Researcher: The target is an Fe/B12 periplasmic-binding domain-containing protein from Chloroflexota: MDSDFLLRQLEDANATMPSKTIVLWGQGGLLVSSVELLLAMNVGWNVISIPVEQNGLALIQAVDDLNPDVVIIQKDHPRPNSQLPARLIQSHSGLKVITLNLTNNFMEVYSKQSILIRSAADLISAIESGPVNSKHQ

The starting design is a 74-residue minibinder: SEEEEEFEEVEREFNLAYRFFRAAVEASGSEERRRKVREEFEKIVEEYMEKQDFSPRAKRFIRRLLRGPFAEFA

Computed backbone of the complex, before any changes:
Amino acid sequence: MDSDFLLRQLEDANATMPSKTIVLWGQGGLLVSSVELLLAMNVGWNVISIPVEQNGLALIQAVDDLNPDVVIIQKDHPRPNSQLPARLIQSHSGLKVITLNLTNNFMEVYSKQSILIRSAADLISAIESGPVNSKHQ
Amino acid sequence: SEEEEEFEEVEREFNLAYRFFRAAVEASGSEERRRKVREEFEKIVEEYMEKQDFSPRAKRFIRRLLRGPFAEFA
């Protein structure tokens, strides 16, 4: 049981706010811990870190167990697995997978939507959709 | 030169991590929370140094980085 996590939950006055569960899979160390620090500033986010020493199968099993909303993968670790985001989104509808490369400042966002087709207009709408992180007023 | 490469790698990693630390401080809503964020970053850096088996010179270099940029930002 992580006592720092429990203390943080007790310090939050607003425990009923909607929450996201975020799994962070990366090479432990300064960069990953600093990302965790930033993520912890967001009320309602439950951040769970899995060290990269556990292989990709261990990550998949943890995602199955935790059913998170977001998985963040540190892409710039020594042995990137390019198939891992696709495998995760194939098996987990609604999951967002973010690969984060801190050495070149790029991230990639992967997601899958499963849409029940009720009319041909649904296909047109899906074709015309913008990026997931784009916001229209 | 191995030592020089070690220092360059350490400085690069610290500068990247520092960017996330600054973002966390800027996201904090109170002076009390900013103080906690600074304390947590210092812990993160110290734990990193203990785990990474750096040379004594590299550890001193990292601590100087903490006192310089960290103190100026705070």

How does it sit?

Modeller: All structures and outcomes here are computed, not measured. Two binder helices cover a largely hydrophobic patch. On the first, Leu16 meets target Leu31, Ala17 meets target Leu30, and Phe20 lies against target Ser34, Val35 and Leu38. Binder Ala23, Ala24 and Ala27 together cover target Leu37, Leu38 and Met41. On the second helix, Val37, Phe41, Ile44 and Tyr48 line up along target Met41, Leu37, Ser33 and Leu30.

Researcher: Does K36R+Y48W damage the interface?

Modeller: No, it is predicted to benefit binding, and this candidate becomes the working design. Trp48 rests on target Leu30 as the tyrosine did, while binder position 36 has no lasting contact either way. The larger ring may cover the leucine better, but neither change is isolated.

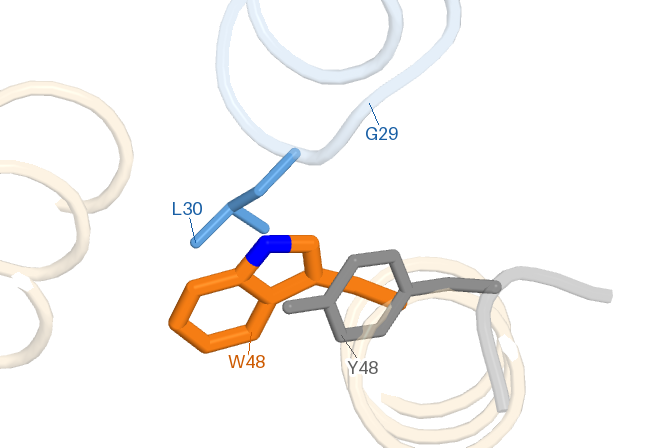
Y48W beside target Gly29 and Leu30, with the old side chain gray, the new one orange and target residues blue. Only one of the repeated predictions is pictured each time, with dashes for its possible hydrogen bonds; the text goes by what most predictions agree on, which may be fewer bonds.

Researcher: Is binding gained or reduced with F21L+K51A?

Modeller: Greatly reduced, in the prediction. Binder position 21 only grazes target Leu37 with either residue, and position 51 stays off the target. Binder Ala24 loses target Leu37, while binder Phe41 gains target Leu30. These small shifts do not explain so large a drop.

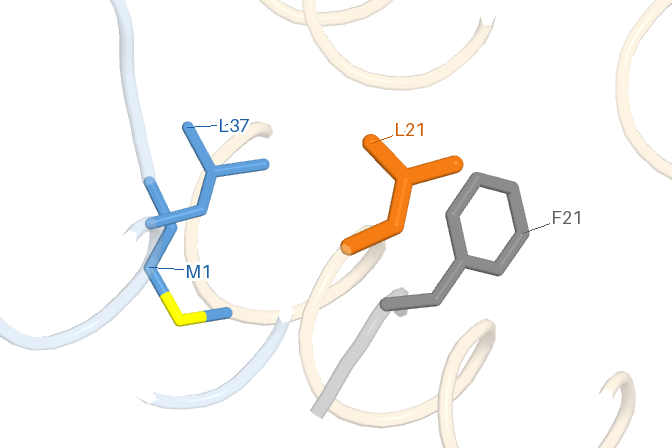
F21L with target Met1 and Leu37.

Researcher: How does F20I+A23L affect recognition of the target?

Modeller: Predicted recognition is essentially the same, so the working design stays. Binder Ile20 trades target Leu31 for Leu102, and Leu23 still meets target Leu38. Some packing on target Leu30 and Leu37 disappears elsewhere, but this part of the first helix seems to accept other hydrophobic shapes.

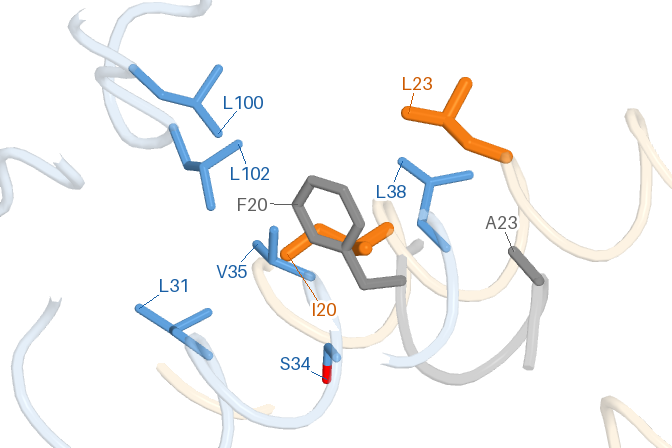
F20I+A23L with target Leu31, Ser34, Val35, Leu38 and Leu102.

Researcher: Would A24Y+I44D+W48M harm the interface?

Modeller: Yes, predicted binding suffers badly, and no reliable bound arrangement emerges. Tyrosine may crowd target Leu37 and Leu38 where Ala24 fitted, and aspartate brings a charge to Ile44's mostly nonpolar site. The blame cannot be divided.

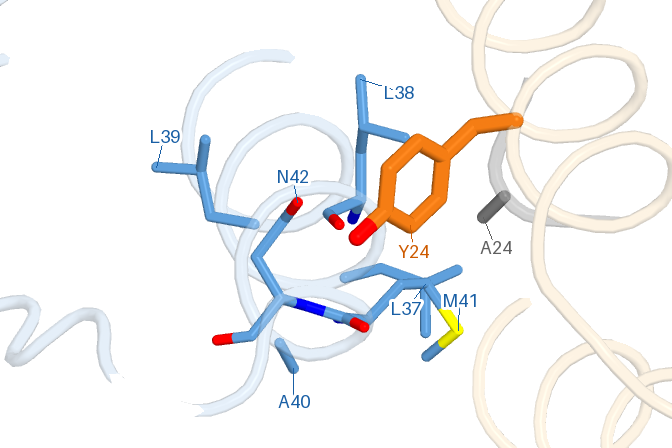
A24Y laid onto the earlier design's pose, with target Leu37, Leu38 and Met41.

Researcher: Does R12W+V37I+I44T strengthen or weaken binding?

Modeller: It is expected to weaken it greatly, and the binder cannot be placed with confidence. Previously, Arg12 touched target Thr103, while binder Val37 and Ile44 shared target Leu37. A smaller, polar threonine may cover that leucine poorly, though any of the changes could matter.

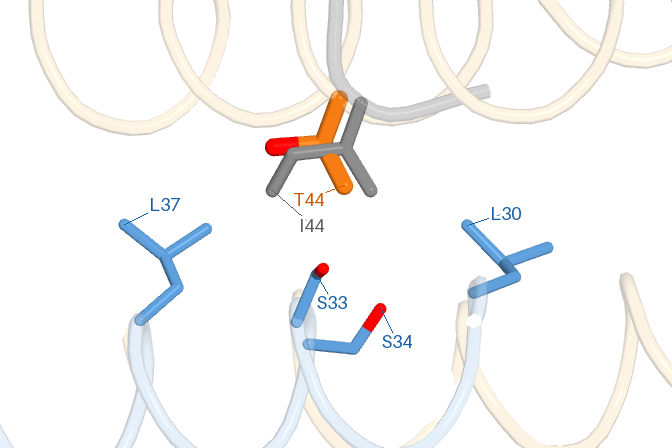
I44T with target Leu30, Ser33 and Leu37.

Researcher: What happens to recognition with F14R+I44L+V45L?

Modeller: Modelled recognition suffers severely, leaving the binder's position uncertain. All three original residues touched target Leu30, Val45 only faintly. Altering that leucine's surroundings on both helices, including adding a charge, may be too much at once.

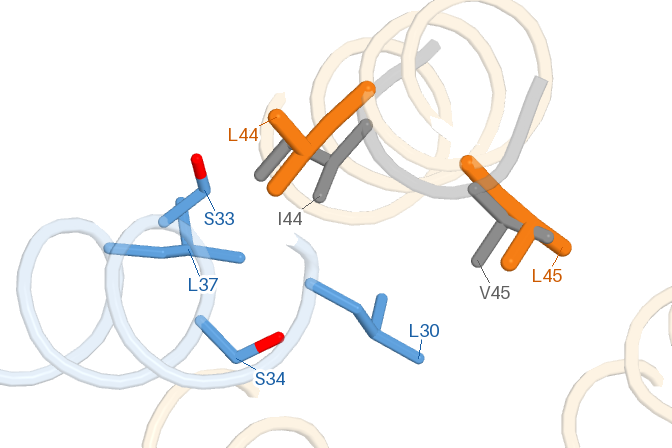
I44L+V45L laid onto the earlier design's pose, with target Leu30, Ser33 and Leu37.

Researcher: Can you tell me whether E13R+R19V+F41M damages the interface?

Modeller: Yes, binding is predicted to suffer. Glu13 lay against target Leu30 and Leu102, whereas Arg13 only brushes Leu30. Binder position 41 loses target Leu37, and position 19 remains unengaged. Binder Phe21 gains target Leu30, Ser34 and Leu37, apparently without making up the loss.

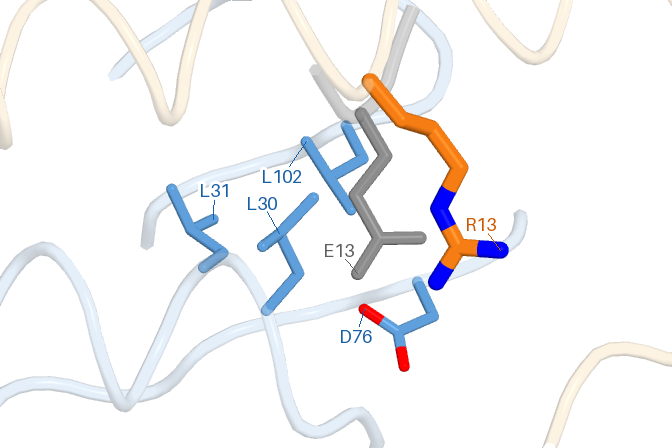
E13R with target Leu30, Leu31 and Leu102.

Researcher: Is binding gained or reduced with R12L+A23F+I44L?

Modeller: Sharply reduced, as modelled. Leu12 gives up target Thr103, and Leu44 keeps target Ser33 and Leu37 but not Leu30. Phe23 still meets target Leu38, yet binder Phe20 loses target Ser34 and binder Ala27 loses target Met41. Despite new contacts elsewhere, the bulky ring may unsettle the first helix.

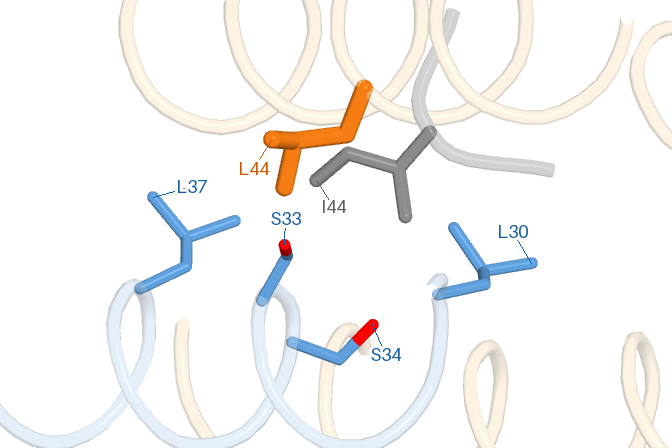
I44L with target Leu30, Ser33 and Leu37.

Researcher: Could you explain the effect of E13K+E40Q on recognition?

Modeller: It looks about the same in the prediction, and neither change is kept. Lys13 merely skims target Leu30 and Leu31, while Gln40 preserves the contact with target Leu37. In this design, neither glutamate's charge appears essential.

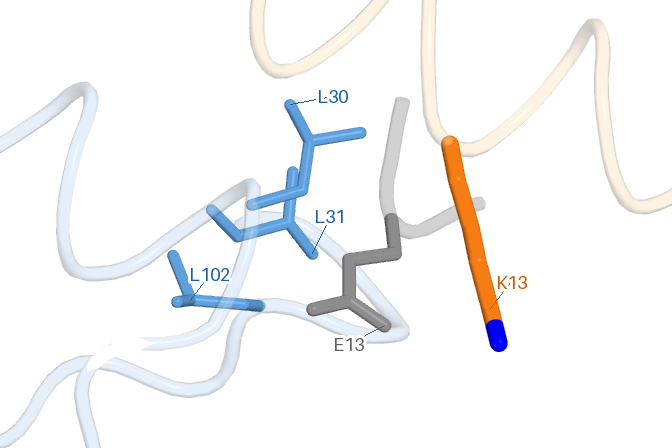
E13K with target Leu30, Leu31 and Leu102.

Researcher: Does F14L+L16E+F20I hurt the interface?

Modeller: Yes, computed binding declines. Leu14 retains target Leu30, but Glu16 hardly reaches target Leu31 and Ile20 leaves it. Packing on target Leu37 and Leu38 also thins. Uncovering these leucines probably outweighs a new hydrogen bond from binder Arg19 to target Asn105.

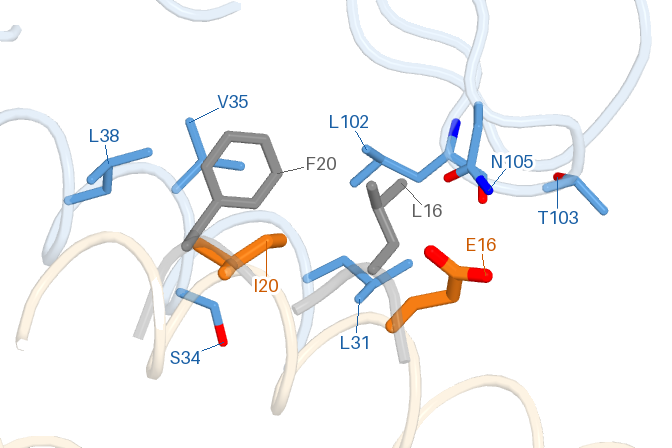
L16E+F20I with target Leu31, Ser34, Val35, Leu38 and Asn105.

Researcher: Does binding rise or fall with A27L+I44Y?

Modeller: It is predicted to fall. Leu27 loses the alanine's contact with target Met41, and Tyr44 keeps only target Ser33. Although binder Ala17 gains target Leu31 and binder Val45 gains target Leu30, the larger side chains seem to fit less well.

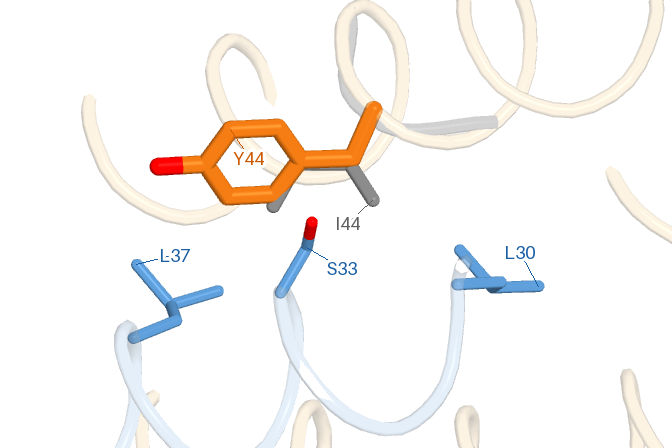
I44Y with target Leu30, Ser33 and Leu37, the old binder laid onto the new pose.

Researcher: How does recognition respond to F14L+L16T+V45M?

Modeller: Modelled recognition is roughly unchanged, so the working design stands. Position 14 loosens on target Leu30 as Met45 closes in on it. Thr16 keeps target Leu31 and adds Leu102, and binder Arg19 hydrogen-bonds to target Asn105. Gains and losses may cancel.

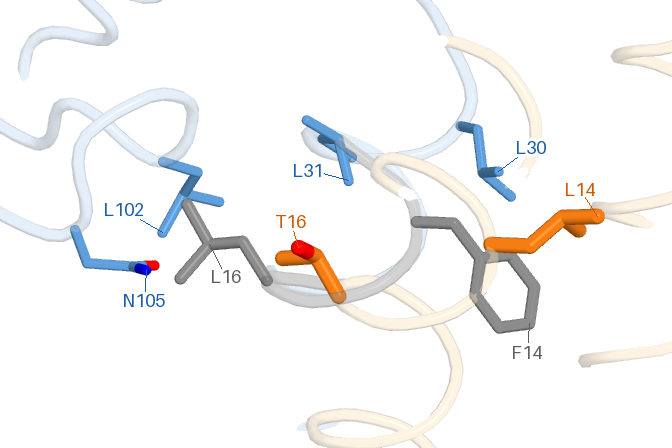
F14L+L16T with target Leu30, Leu31, Leu102 and Asn105.

Researcher: Would A17S+K43R+I44L damage the interface?

Modeller: No, binding is expected to benefit, and this becomes the working design. Ser17 keeps the alanine's contact with target Leu30 and adds a hydrogen bond to the backbone of target Leu31. Binder Glu13 now hydrogen-bonds to the backbone of both leucines. Leu44 retains only target Ser33, binder Val45 settles against target Leu30, and position 43 has no stable contact. Satisfying the target's backbone plausibly helps, but no single change can take the credit.

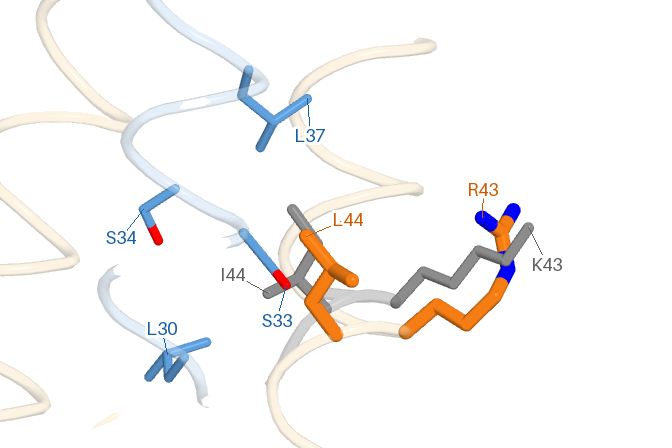
K43R+I44L with target Leu30, Ser33 and Leu37.

Researcher: Is binding gained or reduced with E13F+S17A+V37I?

Modeller: Heavily reduced in the prediction, with no trustworthy placement. Phenylalanine and alanine side chains cannot make the hydrogen bonds that Glu13 and Ser17 offered the target backbone. That is a likely cause, although Ile37 also adds bulk where the valine met target Met41.

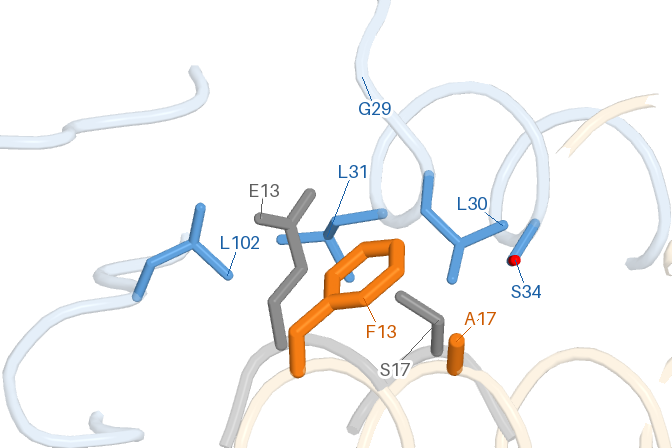
E13F+S17A laid onto the earlier design's pose, with target Leu30, Leu31 and Leu102.

Researcher: What does E8R+F14L+R36K do to recognition?

Modeller: Predicted recognition suffers. Binder positions 8 and 36 have no persistent contact before or after, and position 14 still just grazes target Leu30. Target Leu102 passes from binder Glu13 to Leu16. The contacts offer no clear explanation.

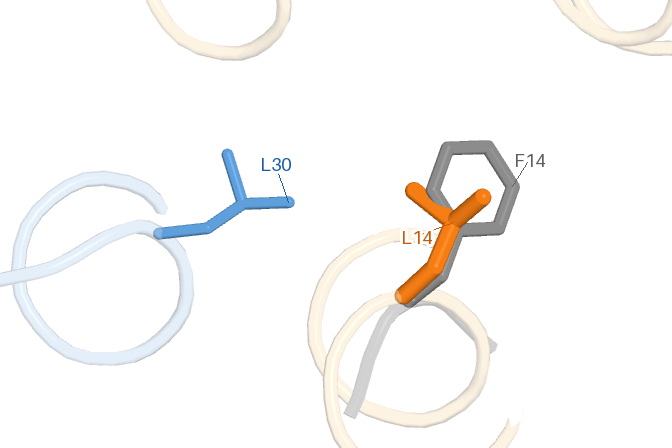
F14L with target Leu30.

Researcher: Does E13G+L44A harm the interface?

Modeller: Yes, modelled binding drops steeply. Gly13 loses the hydrogen bonds to the target backbone and the contact with target Leu102, while Ala44 scarcely reaches target Ser33. A new backbone hydrogen bond between binder Ser17 and target Ser34 apparently cannot compensate for trimming both side chains.

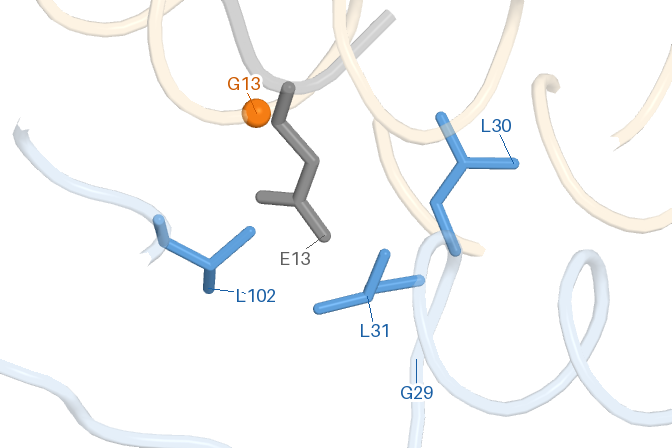
E13G with target Leu30, Leu31 and Leu102.

Researcher: Is binding gained or reduced with A23G+S28A+E40K?

Modeller: Gained, by prediction, making this the working design. Gly23 eases away from target Leu38, and loop residue 28 loses a faint contact with target Met41. Lys40 lies on target Leu37 as the glutamate did, and binder Phe20 now reaches target Leu100. The helix may seat better, but which change matters is unclear.

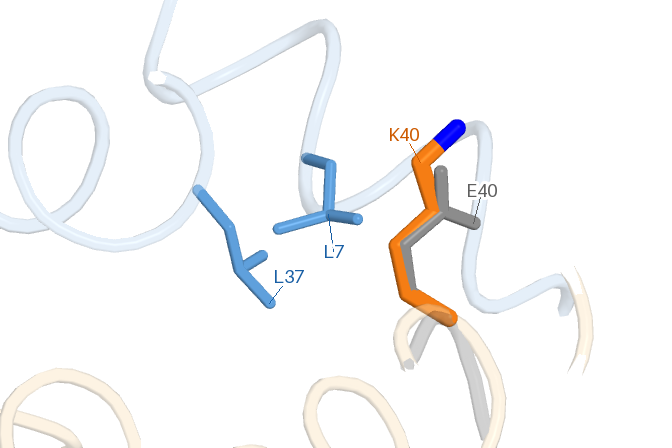
E40K with target Leu7 and Leu37, the old binder laid onto the new pose.

Researcher: How would S17V+G23L affect recognition?

Modeller: Computed recognition suffers greatly, and no dependable complex results. Valine lacks the serine's hydroxyl and may crowd the backbone of target Leu31. Leu23 adds bulk near target Leu38, but it was tolerated earlier alongside F20I, so suspicion falls more on Val17, without proof.

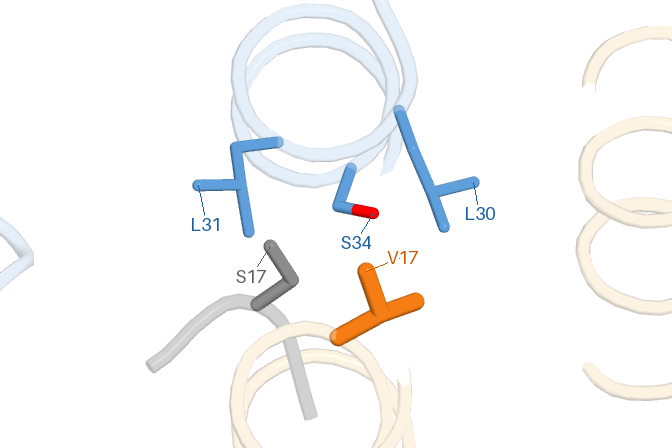
S17V with target Leu30, Leu31 and Ser34.

Researcher: Which design is best overall?

Modeller: The one carrying A17S+A23G+S28A+K36R+E40K+K43R+I44L+Y48W. It is predicted to bind far better than the start, with a confidently modelled interface: SEEEEEFEEVEREFNLSYRFFRGAVEAAGSEERRRRVREKFERLVEEWMEKQDFSPRAKRFIRRLLRGPFAEFA

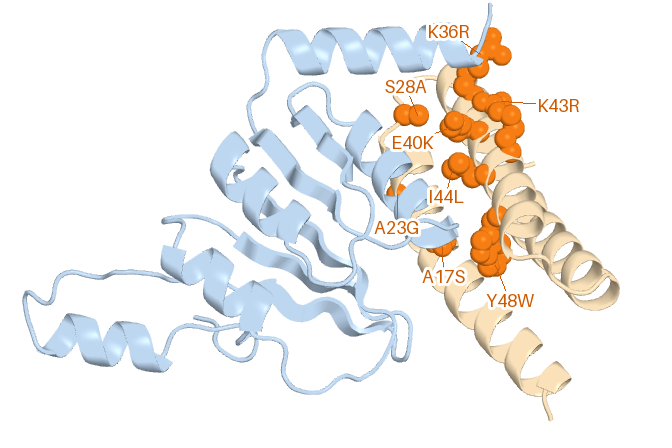
The final complex, with the target pale blue, the binder pale orange and side chains that differ from the start as orange spheres.

Researcher: What does this target want from a binder?

Modeller: The predictions favor hydrophobic coverage around a small polar anchor. That anchor is binder Glu13 and Ser17, hydrogen-bonding to the target backbone at Leu30 and Leu31. Beside it, binder Leu16 covers target Leu31, and a large hydrophobic residue, Phe20, spans target Leu31, Ser34, Val35, Leu38 and Leu100. Small residues are favored at binder positions 23, 24 and 27, facing target Leu37, Leu38 and Met41.

On the second helix, nonpolar Phe41, Val45 and Trp48 surround target Leu30, and Leu44 rests on target Ser33. Binder Val37 covers target Leu37 and Met41, with binder Lys40 sharing that leucine.

The predictions disfavor removing the anchor once it forms, putting charge at binder positions 14 or 16, adding an aromatic ring at 23 or 24, enlarging 27, or replacing the isoleucine or leucine at 44 with something polar, tiny or aromatic. Each preference is inferred from combined changes, and context matters: I44L appears in two much poorer candidates as well as in the best design.